# Shaping a nanobody against a PadR-family regulator

The target was a PadR-family transcription regulator from Eubacteriales, possibly a single domain of the full protein. Its binding site spanned a helical surface, a short loop and neighbouring strands. Every effect on binding described here, like every structure, was predicted by computation and not measured.

Target sequence: MTLPLSAPMLDLLVLSVIAEEDAYGYQIGRIIKRASATMKDSALYPILKRLQENHFVETYDRQFQGRNRKYYTITDAGRQYLAELTEEWERYRTVVDDIVKGGNLS

Starting nanobody: EVQLVESGGGLVQPGGSLRLSCAASGFTFSVYWMSWVRQAPGKGLEWVATISLKGRTTDYVDSVKGRFTISRDNAKKSLYLQMNSLRAEDTAVYYCAAIIGTRSGTTGNILYRGQGTLVTVSS

Here is the predicted structure of the unmutated complex.
């Protein structure tokens, strides 16, 4: 049994990868599968399409290892959205840890 | 209010070392690529070094490669520049900057910049 990832969580993960370095779909997928082992490529590309349609990412073509690949780059709007998601994740993570671990509210 | 506050500058002899720090507040530090830029007396602003969100990508102007190391600590919202083997031509005011996008090598993409810290390299 695995914990499901919400759509905002997937947006956070995908944008975090792209914001660190422009990437193409395979690279993004490989990293995201570390958090969601059941993530299929068929689920990744609709996320990338939606982020592009909402102007959070843009694409360009680049040669890599002898292949022409479609790279994704984060936009200013995408970075603002990522900042919001990051702040919400920090609040969420702290609350979950406090409930699950019962620590000194650390 | 966005703040970037540099520290660690001072007077040092050629060949010496300094470590610059930059404390960030008022924005989500961890989602911005960060740069150090500098301005020598009577000169324009020069790009020095850039670091990606997690530090996986760093880049430096050729004149400081091998001598300077950029680093960051996102938990402390801090940016650093370790400067070794300092030379007279490194004398400048050094600024911490958050940049727009993911491009190194330029000063034209600065979103936020601090007030700077003076580094003087002199005998």
């Amino acid at each position: 049994m695995t914990l499901p990832l919400s759509a905002p969580m997937l947006d956070l993960l995908v944008l975090s990868v792209i914001a660190e370095e422009d990437a193409y779909g395979y690279q993004i997928g490989r990293i995201i599968k570390r958090a969601s082992a059941t993530m299929k490529d068929s689920a990744l590309y609709p996320i990338l399409k939606r982020l592009q349609e909402n102007h959070f990412v843009e694409t360009y073509d680049r040669q890599f290892q002898g292949r022409n690949r479609k790279y994704y780059t984060i936009t200013d709007a995408g970075r603002q959205y990522l900042a919001e998601l990051t702040e919400e994740w920090e609040r969420y993570r702290t609350v979950v840890d406090d409930i699950v671990k019962g620590g000194n509210l650390s | 209010e966005v703040q970037l506050v540099e520290s660690g500058g001072g007077l040092v002899q050629p060949g010496g070392s300094l470590r610059l720090s930059c404390a960030a507040s008022g924005f989500t530090f961890s989602v911005y690529w960060m740069s150090w830029v500098r301005q020598a007396p009577g000169k324009g602003l020069e790009w020095v070094a850039t670091i990606s969100l997690k530090g996986r990508t760093t880049d430096y102007v050729d004149s400081v490669k091998g001598r300077f190391t950029i680093s960051r600590d996102n938990a402390k919202k801090s940016l650093y520049l370790q400067m070794n083997s300092l030379r007279a031509e490194d004398t400048a005011v050094y600024y911490c900057a958050a940049i727009i996008g993911t491009r190194s090598g330029t000063t034209g993409n600065i979103l936020y910049r601090g007030q700077g810290t003076l580094v003087t390299v002199s005998s």

Numbering runs sequentially along each chain, not by an antibody scheme. Target residues are labelled as such, and all others belong to the nanobody. Each variant was compared with the parent sequence, the best design up to that point.

At the start, the binding loop CDR1 lay along the helix carrying target R79 to E87, while CDR2 gathered around target A19 and E20. CDR3 contributed a backbone hydrogen bond from G101 to target R79.

## CDR1 and CDR2 on the helical surface

V31E, L53W and K54N together made a much poorer predicted binder. In the parent sequence, V31 rested against target L82, A83 and T86, while L53 and K54 hydrogen-bonded to target E20 through their backbones. The variant could not be placed reliably. A charge on a largely nonpolar patch, or a bulky ring beside target A19, may have been hard to accommodate.

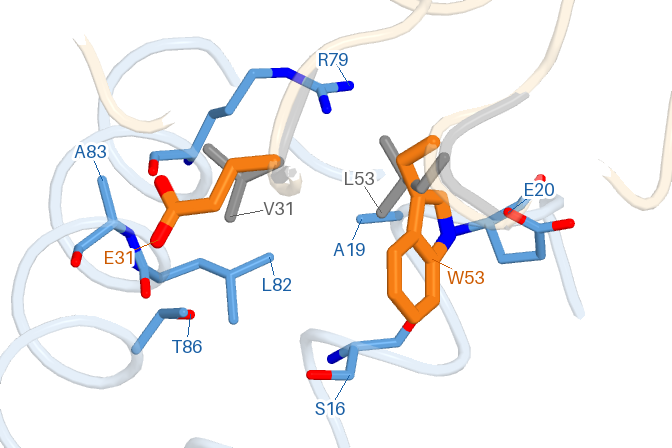
V31E and L53W are overlaid on the parent pose near target A19, E20, L82 and T86, with old side chains gray, new ones orange and target residues blue. In every panel, a dashed line is a polar contact in that particular model; only those that persist from model to model count as bonds in the text.

The variant with T28L, S52T and R56W was also a far poorer predicted binder. T28 had hydrogen-bonded to target E87, and S52 and the R56 backbone to target E20. No dependable pose emerged, but leucine lacks threonine's hydroxyl, and the CDR2 changes added bulk and removed a positive charge beside a carboxylate. Any of these could have mattered.

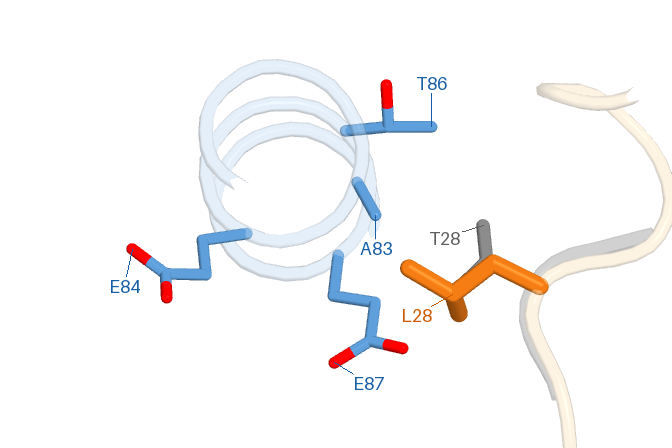
T28L is overlaid on the parent pose beside target A83, T86 and E87.

Pairing L53D with K54R gave a much poorer predicted binder. L53 had lain against target A19 and E20, with K54 also touching that glutamate. The new arrangement was uncertain. Since arginine preserved the charge at 54, repulsion between D53 and target E20 seemed the likelier cause.

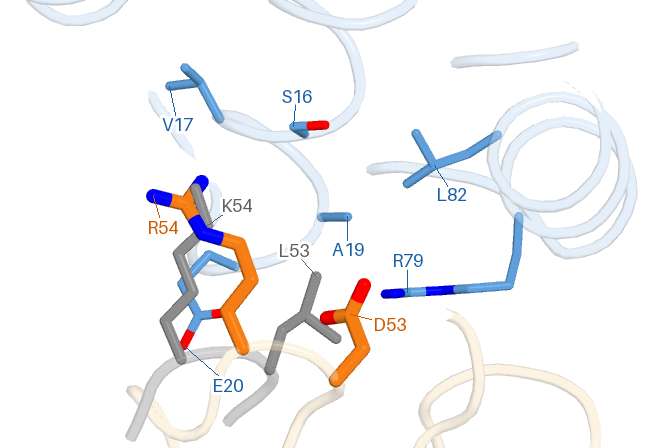
L53D and K54R are shown with target S16, A19 and E20.

With L53H and R56H, the nanobody was again a far poorer predicted binder. Both original residues had pressed against target E20 and bonded to it through their backbones. The variant had no trustworthy pose, though histidine, polar and mostly uncharged, plausibly replaced neither leucine's greasy surface nor arginine's charge.

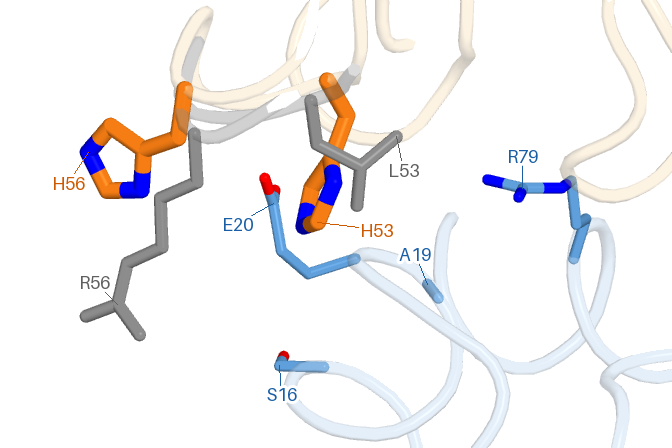
L53H and R56H appear alongside target S16, A19 and E20.

## CDR3 and the rim around target E20

G101K and S104G produced a much better predicted binder, which became the parent sequence. Position 101 traded its backbone bond to target R79 for a salt bridge with target D22. S104 had made no lasting contact, whereas the G104 backbone hydrogen-bonded to target D22 and Y60.

Elsewhere, R103 gained a salt bridge with target E58 and W33 engaged target E20, while V31 lost its bond to target R79 and its packing against target T86. Lysine's charge and glycine's flexibility may have let CDR3 settle onto this acidic patch, but their contributions could not be separated.

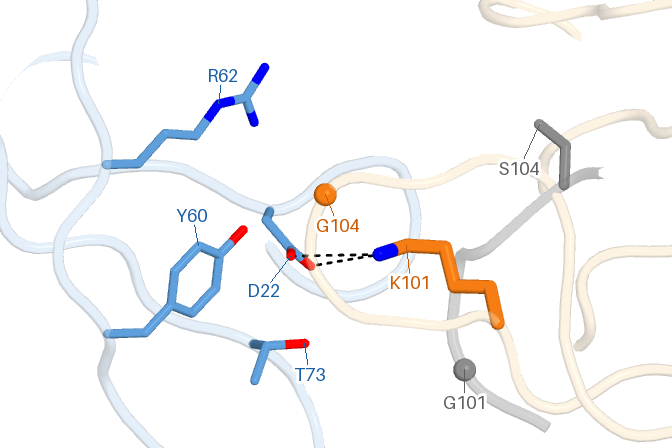
G101K and S104G are shown near target D22, Y60, R62 and T73, with the earlier binder overlaid on the new pose.

Against this parent sequence, W33Y, L53D and I100A yielded a far poorer predicted binder. Y33 kept tryptophan's bond to the backbone of target E20 but lost that to target A19. D53 put negative charge close to target E20, and A100 only grazed target R79, where isoleucine had packed. G104 also lost its bond to target Y60. Charge repulsion would fit both variants containing L53D, although neither isolated it.

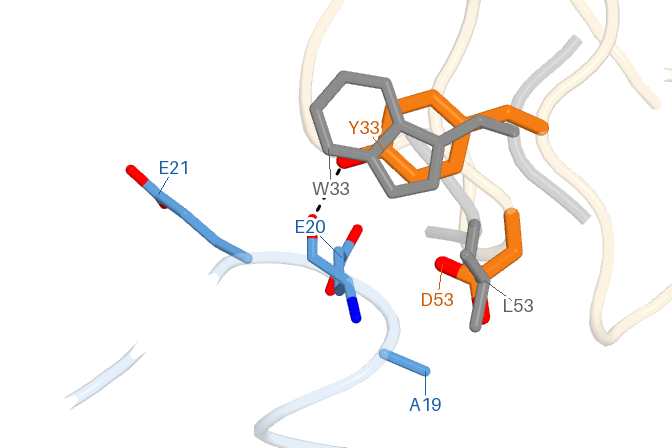
W33Y and L53D are drawn with target A19, E20 and E21.

Combining S52D, G55A and R103G made a much poorer predicted binder. S52 had hydrogen-bonded to target E20, with G55 at the fringe, and R103 had lain across target Y60 and T73 while pairing with target E58. The complex could not be modelled with confidence. Aspartate probably repelled target E20, and glycine left no side chain to reach the strands.

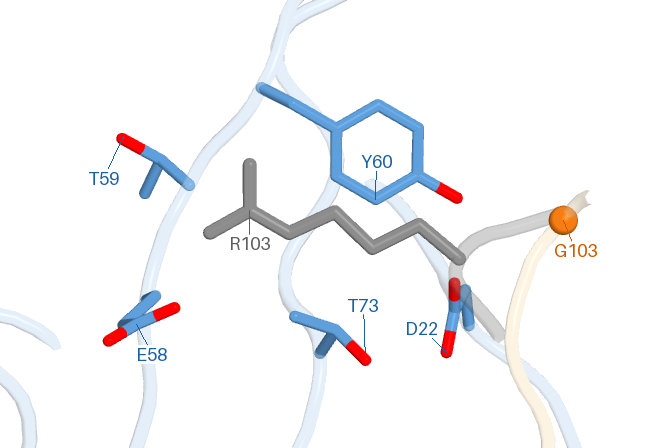
R103G is overlaid on the parent pose near target E58, Y60 and T73.

Y32W, R103I and G104V likewise gave a far poorer predicted binder. Y32 had leaned on target R79, while R103 and G104 met the strands and loop, but the variant's contacts could not be established. Isoleucine cannot form a salt bridge, and branched valine may have resisted the backbone shape that glycine adopted.

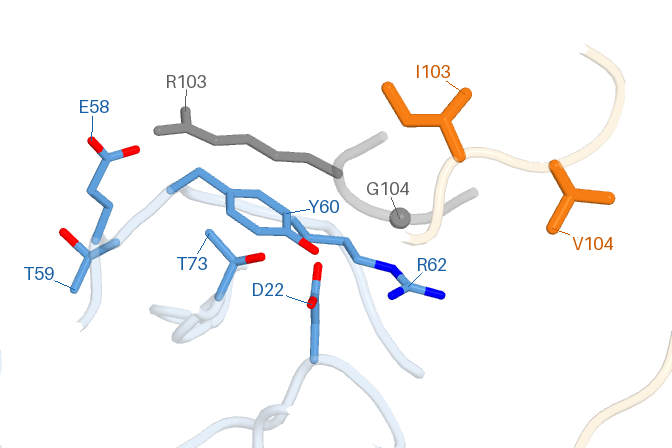
R103I and G104V are overlaid on the parent pose by target D22, E58 and Y60.

The variant carrying L53T, K54R and G104D was about as good a predicted binder as the parent sequence, which was retained. T53 only brushed target A19 and E20, D104 made no stable contact, and the K101 and R103 salt bridges disappeared. In return, R54 formed a salt bridge with target E20, V31 regained its bond to target R79, and T28 and S52 added packing. These gains may have offset the losses, suggesting that the CDR3 salt bridges were not indispensable.

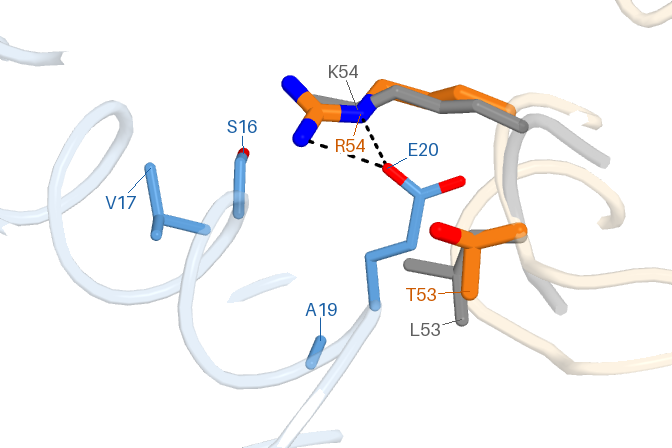
L53T and K54R are shown beside target S16, A19 and E20.

W33Y, R56K and K101G resulted in a much poorer predicted binder. K56 preserved arginine's contacts with target E20, but Y33 again lost the bond to target A19. Glycine at 101 gave up the salt bridge to target D22, and R103 came away from target E58, Y60 and T73. K101 may therefore have helped position its loop, though the tyrosine could also have contributed to the decline.

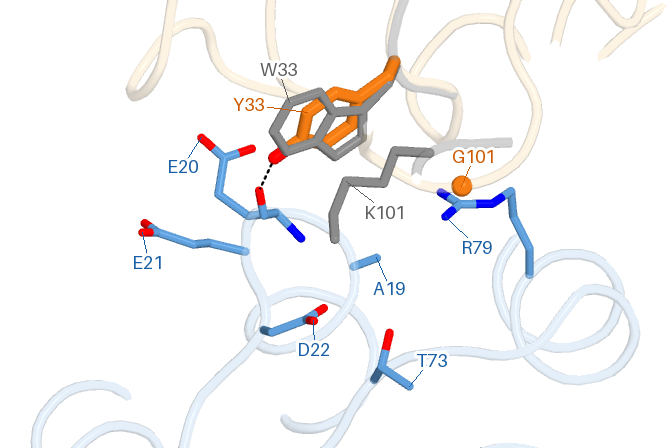
W33Y and K101G appear with target A19, E20, D22 and R79.

Introducing T28S, R56Y and G104S made the nanobody a far poorer predicted binder. S28 scarcely reached target A83 and E87, suggesting that threonine's methyl group had helped seat its hydroxyl. Y56 kept the contacts with target E20 but carried no charge, and S104 lost the backbone bonds to target D22 and Y60. Those bonds had also vanished in the G104D variant at no net cost, so their loss may not have been the whole explanation.

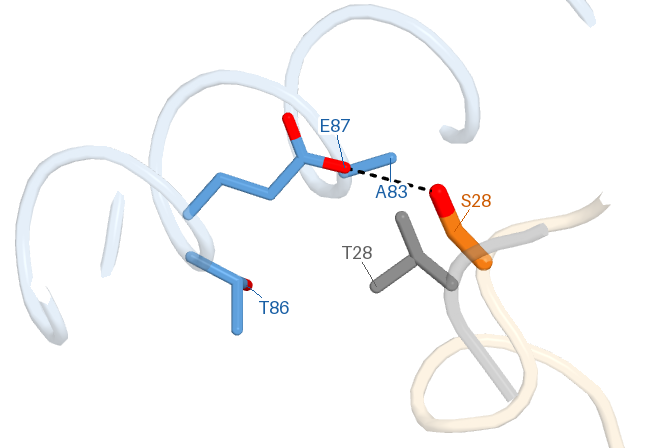
T28S is drawn beside target A83, T86 and E87.

K54R, I100A and N109E made a much better predicted binder, and all were carried into the new parent sequence. R54 touched target E20 just as lysine had, A100 largely withdrew from target R79, and position 109 had no persistent target contact before or after. W33 lost its bond to the backbone of target E20. The contacts did not explain the improvement. Both K54R and I100A had appeared in much poorer variants, a reminder that a combination's outcome need not apply to each change within it.

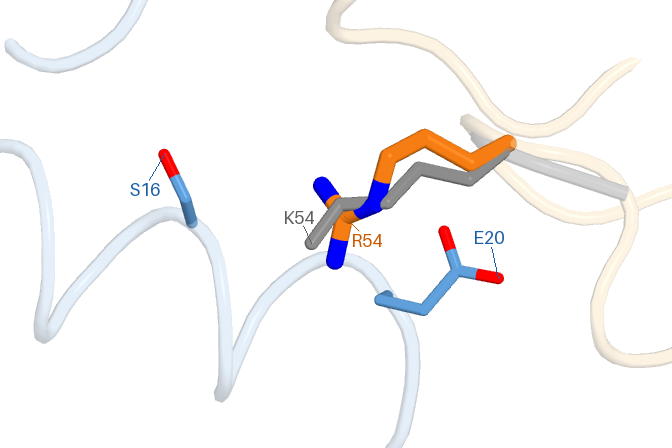
K54R is shown with target S16 and E20.

## Side chains facing the strands and helices

R54M with R103Y was a far poorer predicted binder than the updated parent sequence. M54 retained the backbone bond and packing at target E20. Y103 still covered target Y60 and T73, but offered target E58 a hydrogen bond in place of a salt bridge. With packing preserved, the loss of positive charge against an acidic surface was the most plausible cause.

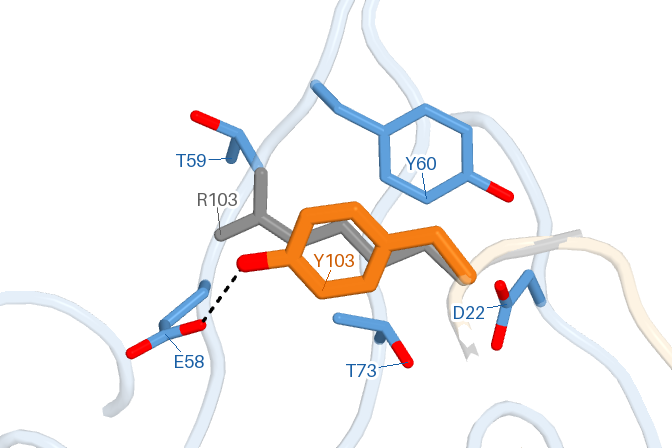
R103Y is drawn among target E58, Y60 and T73.

S30Q and S52Y gave a much poorer predicted binder. Q30 made closer contact with target T86, but Y52 lay against target E20 and E21 without serine's hydrogen bond. R56 lost its backbone bond to target E20, W33 lost its bond to target A19, and R54 approached the similarly charged target R34. The large ring may have disturbed a tightly fitted cluster.

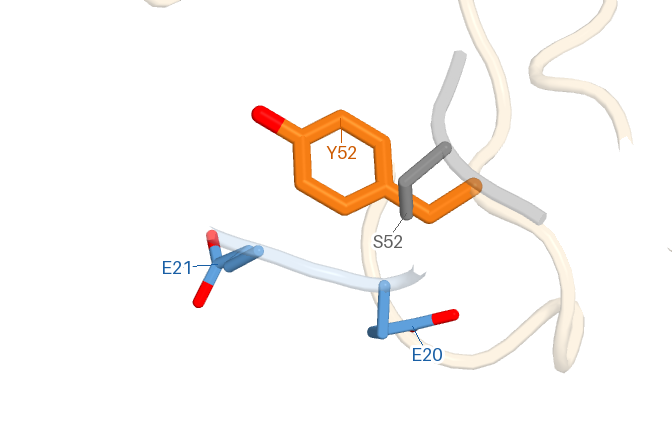
S52Y appears next to target E20 and E21.

The changes L53R and R103K led to a far poorer predicted binder. R53 kept leucine's contacts and added packing and a hydrogen bond at target S16, while K103 maintained the salt bridge to target E58 and the packing on target Y60 and T73. These contacts gave no clear reason for the decline.

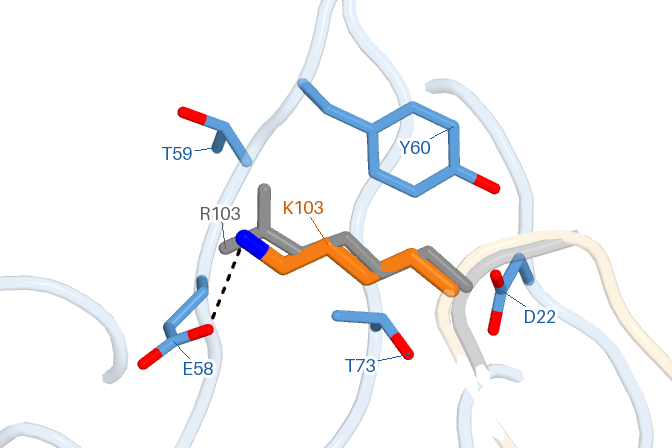
R103K is shown against target E58, Y60 and T73.

Together, Y32F, G55I and R103S made a much poorer predicted binder. The variant had no reliable pose. Phenylalanine removed a hydroxyl from the ring beside target R79, isoleucine may have strained the CDR2 turn near target E20, and serine was probably too short to reproduce arginine's reach across the strands.

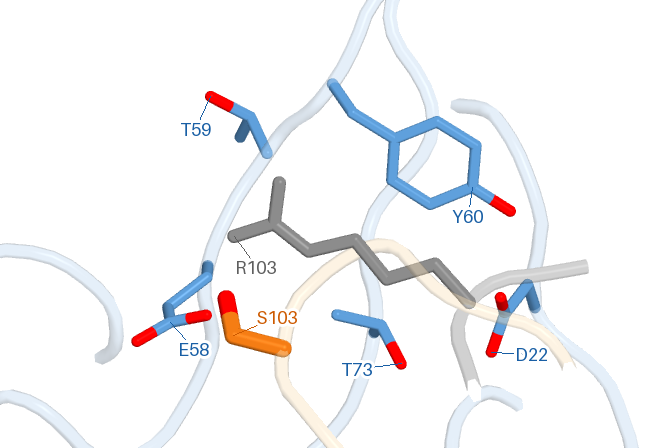
R103S is overlaid on the parent pose near target E58, Y60 and T73.

## The whole interface

The best design carried K54R, I100A, G101K, S104G and N109E. It was a far better predicted binder than the starting nanobody, with a confidently modelled interface.

Final sequence: EVQLVESGGGLVQPGGSLRLSCAASGFTFSVYWMSWVRQAPGKGLEWVATISLRGRTTDYVDSVKGRFTISRDNAKKSLYLQMNSLRAEDTAVYYCAAIAKTRGGTTGEILYRGQGTLVTVSS

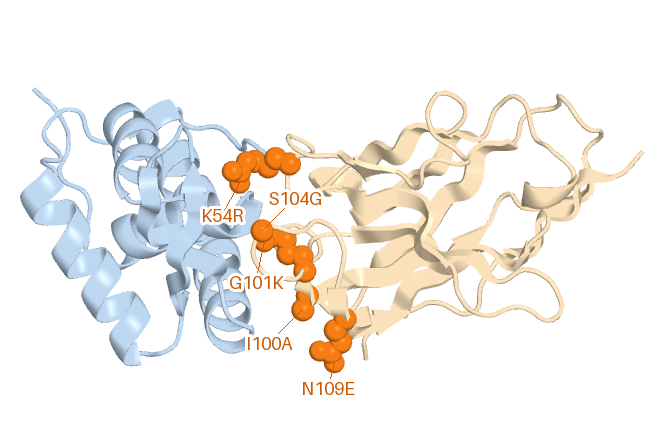
The final complex is shown with the target pale blue, the binder pale orange and the side chains that differ from the start as orange spheres.

The predictions favored a binder that surrounded target E20 with hydrogen bonds and positive charge, using W33, a small hydroxyl-bearing S52, an uncharged L53, and arginines at 54 and 56. Along the helix from target R79 to E87, they favored keeping threonine at 28, a compact nonpolar side chain at 31 and tyrosine at 32. In CDR3, the preferred arrangement placed K101 against target D22, R103 across target E58, Y60 and T73, and a flexible glycine at 104. A100 and E109 belonged to the best combination without an evident contact role.

The predictions disfavored variants with acidic residues at 31, 52 or 53, large rings at 52 or 53, or any tested replacement of T28, W33, R56 or R103, even a conservative one. Because every variant combined changes, these preferences for individual positions remained inferences.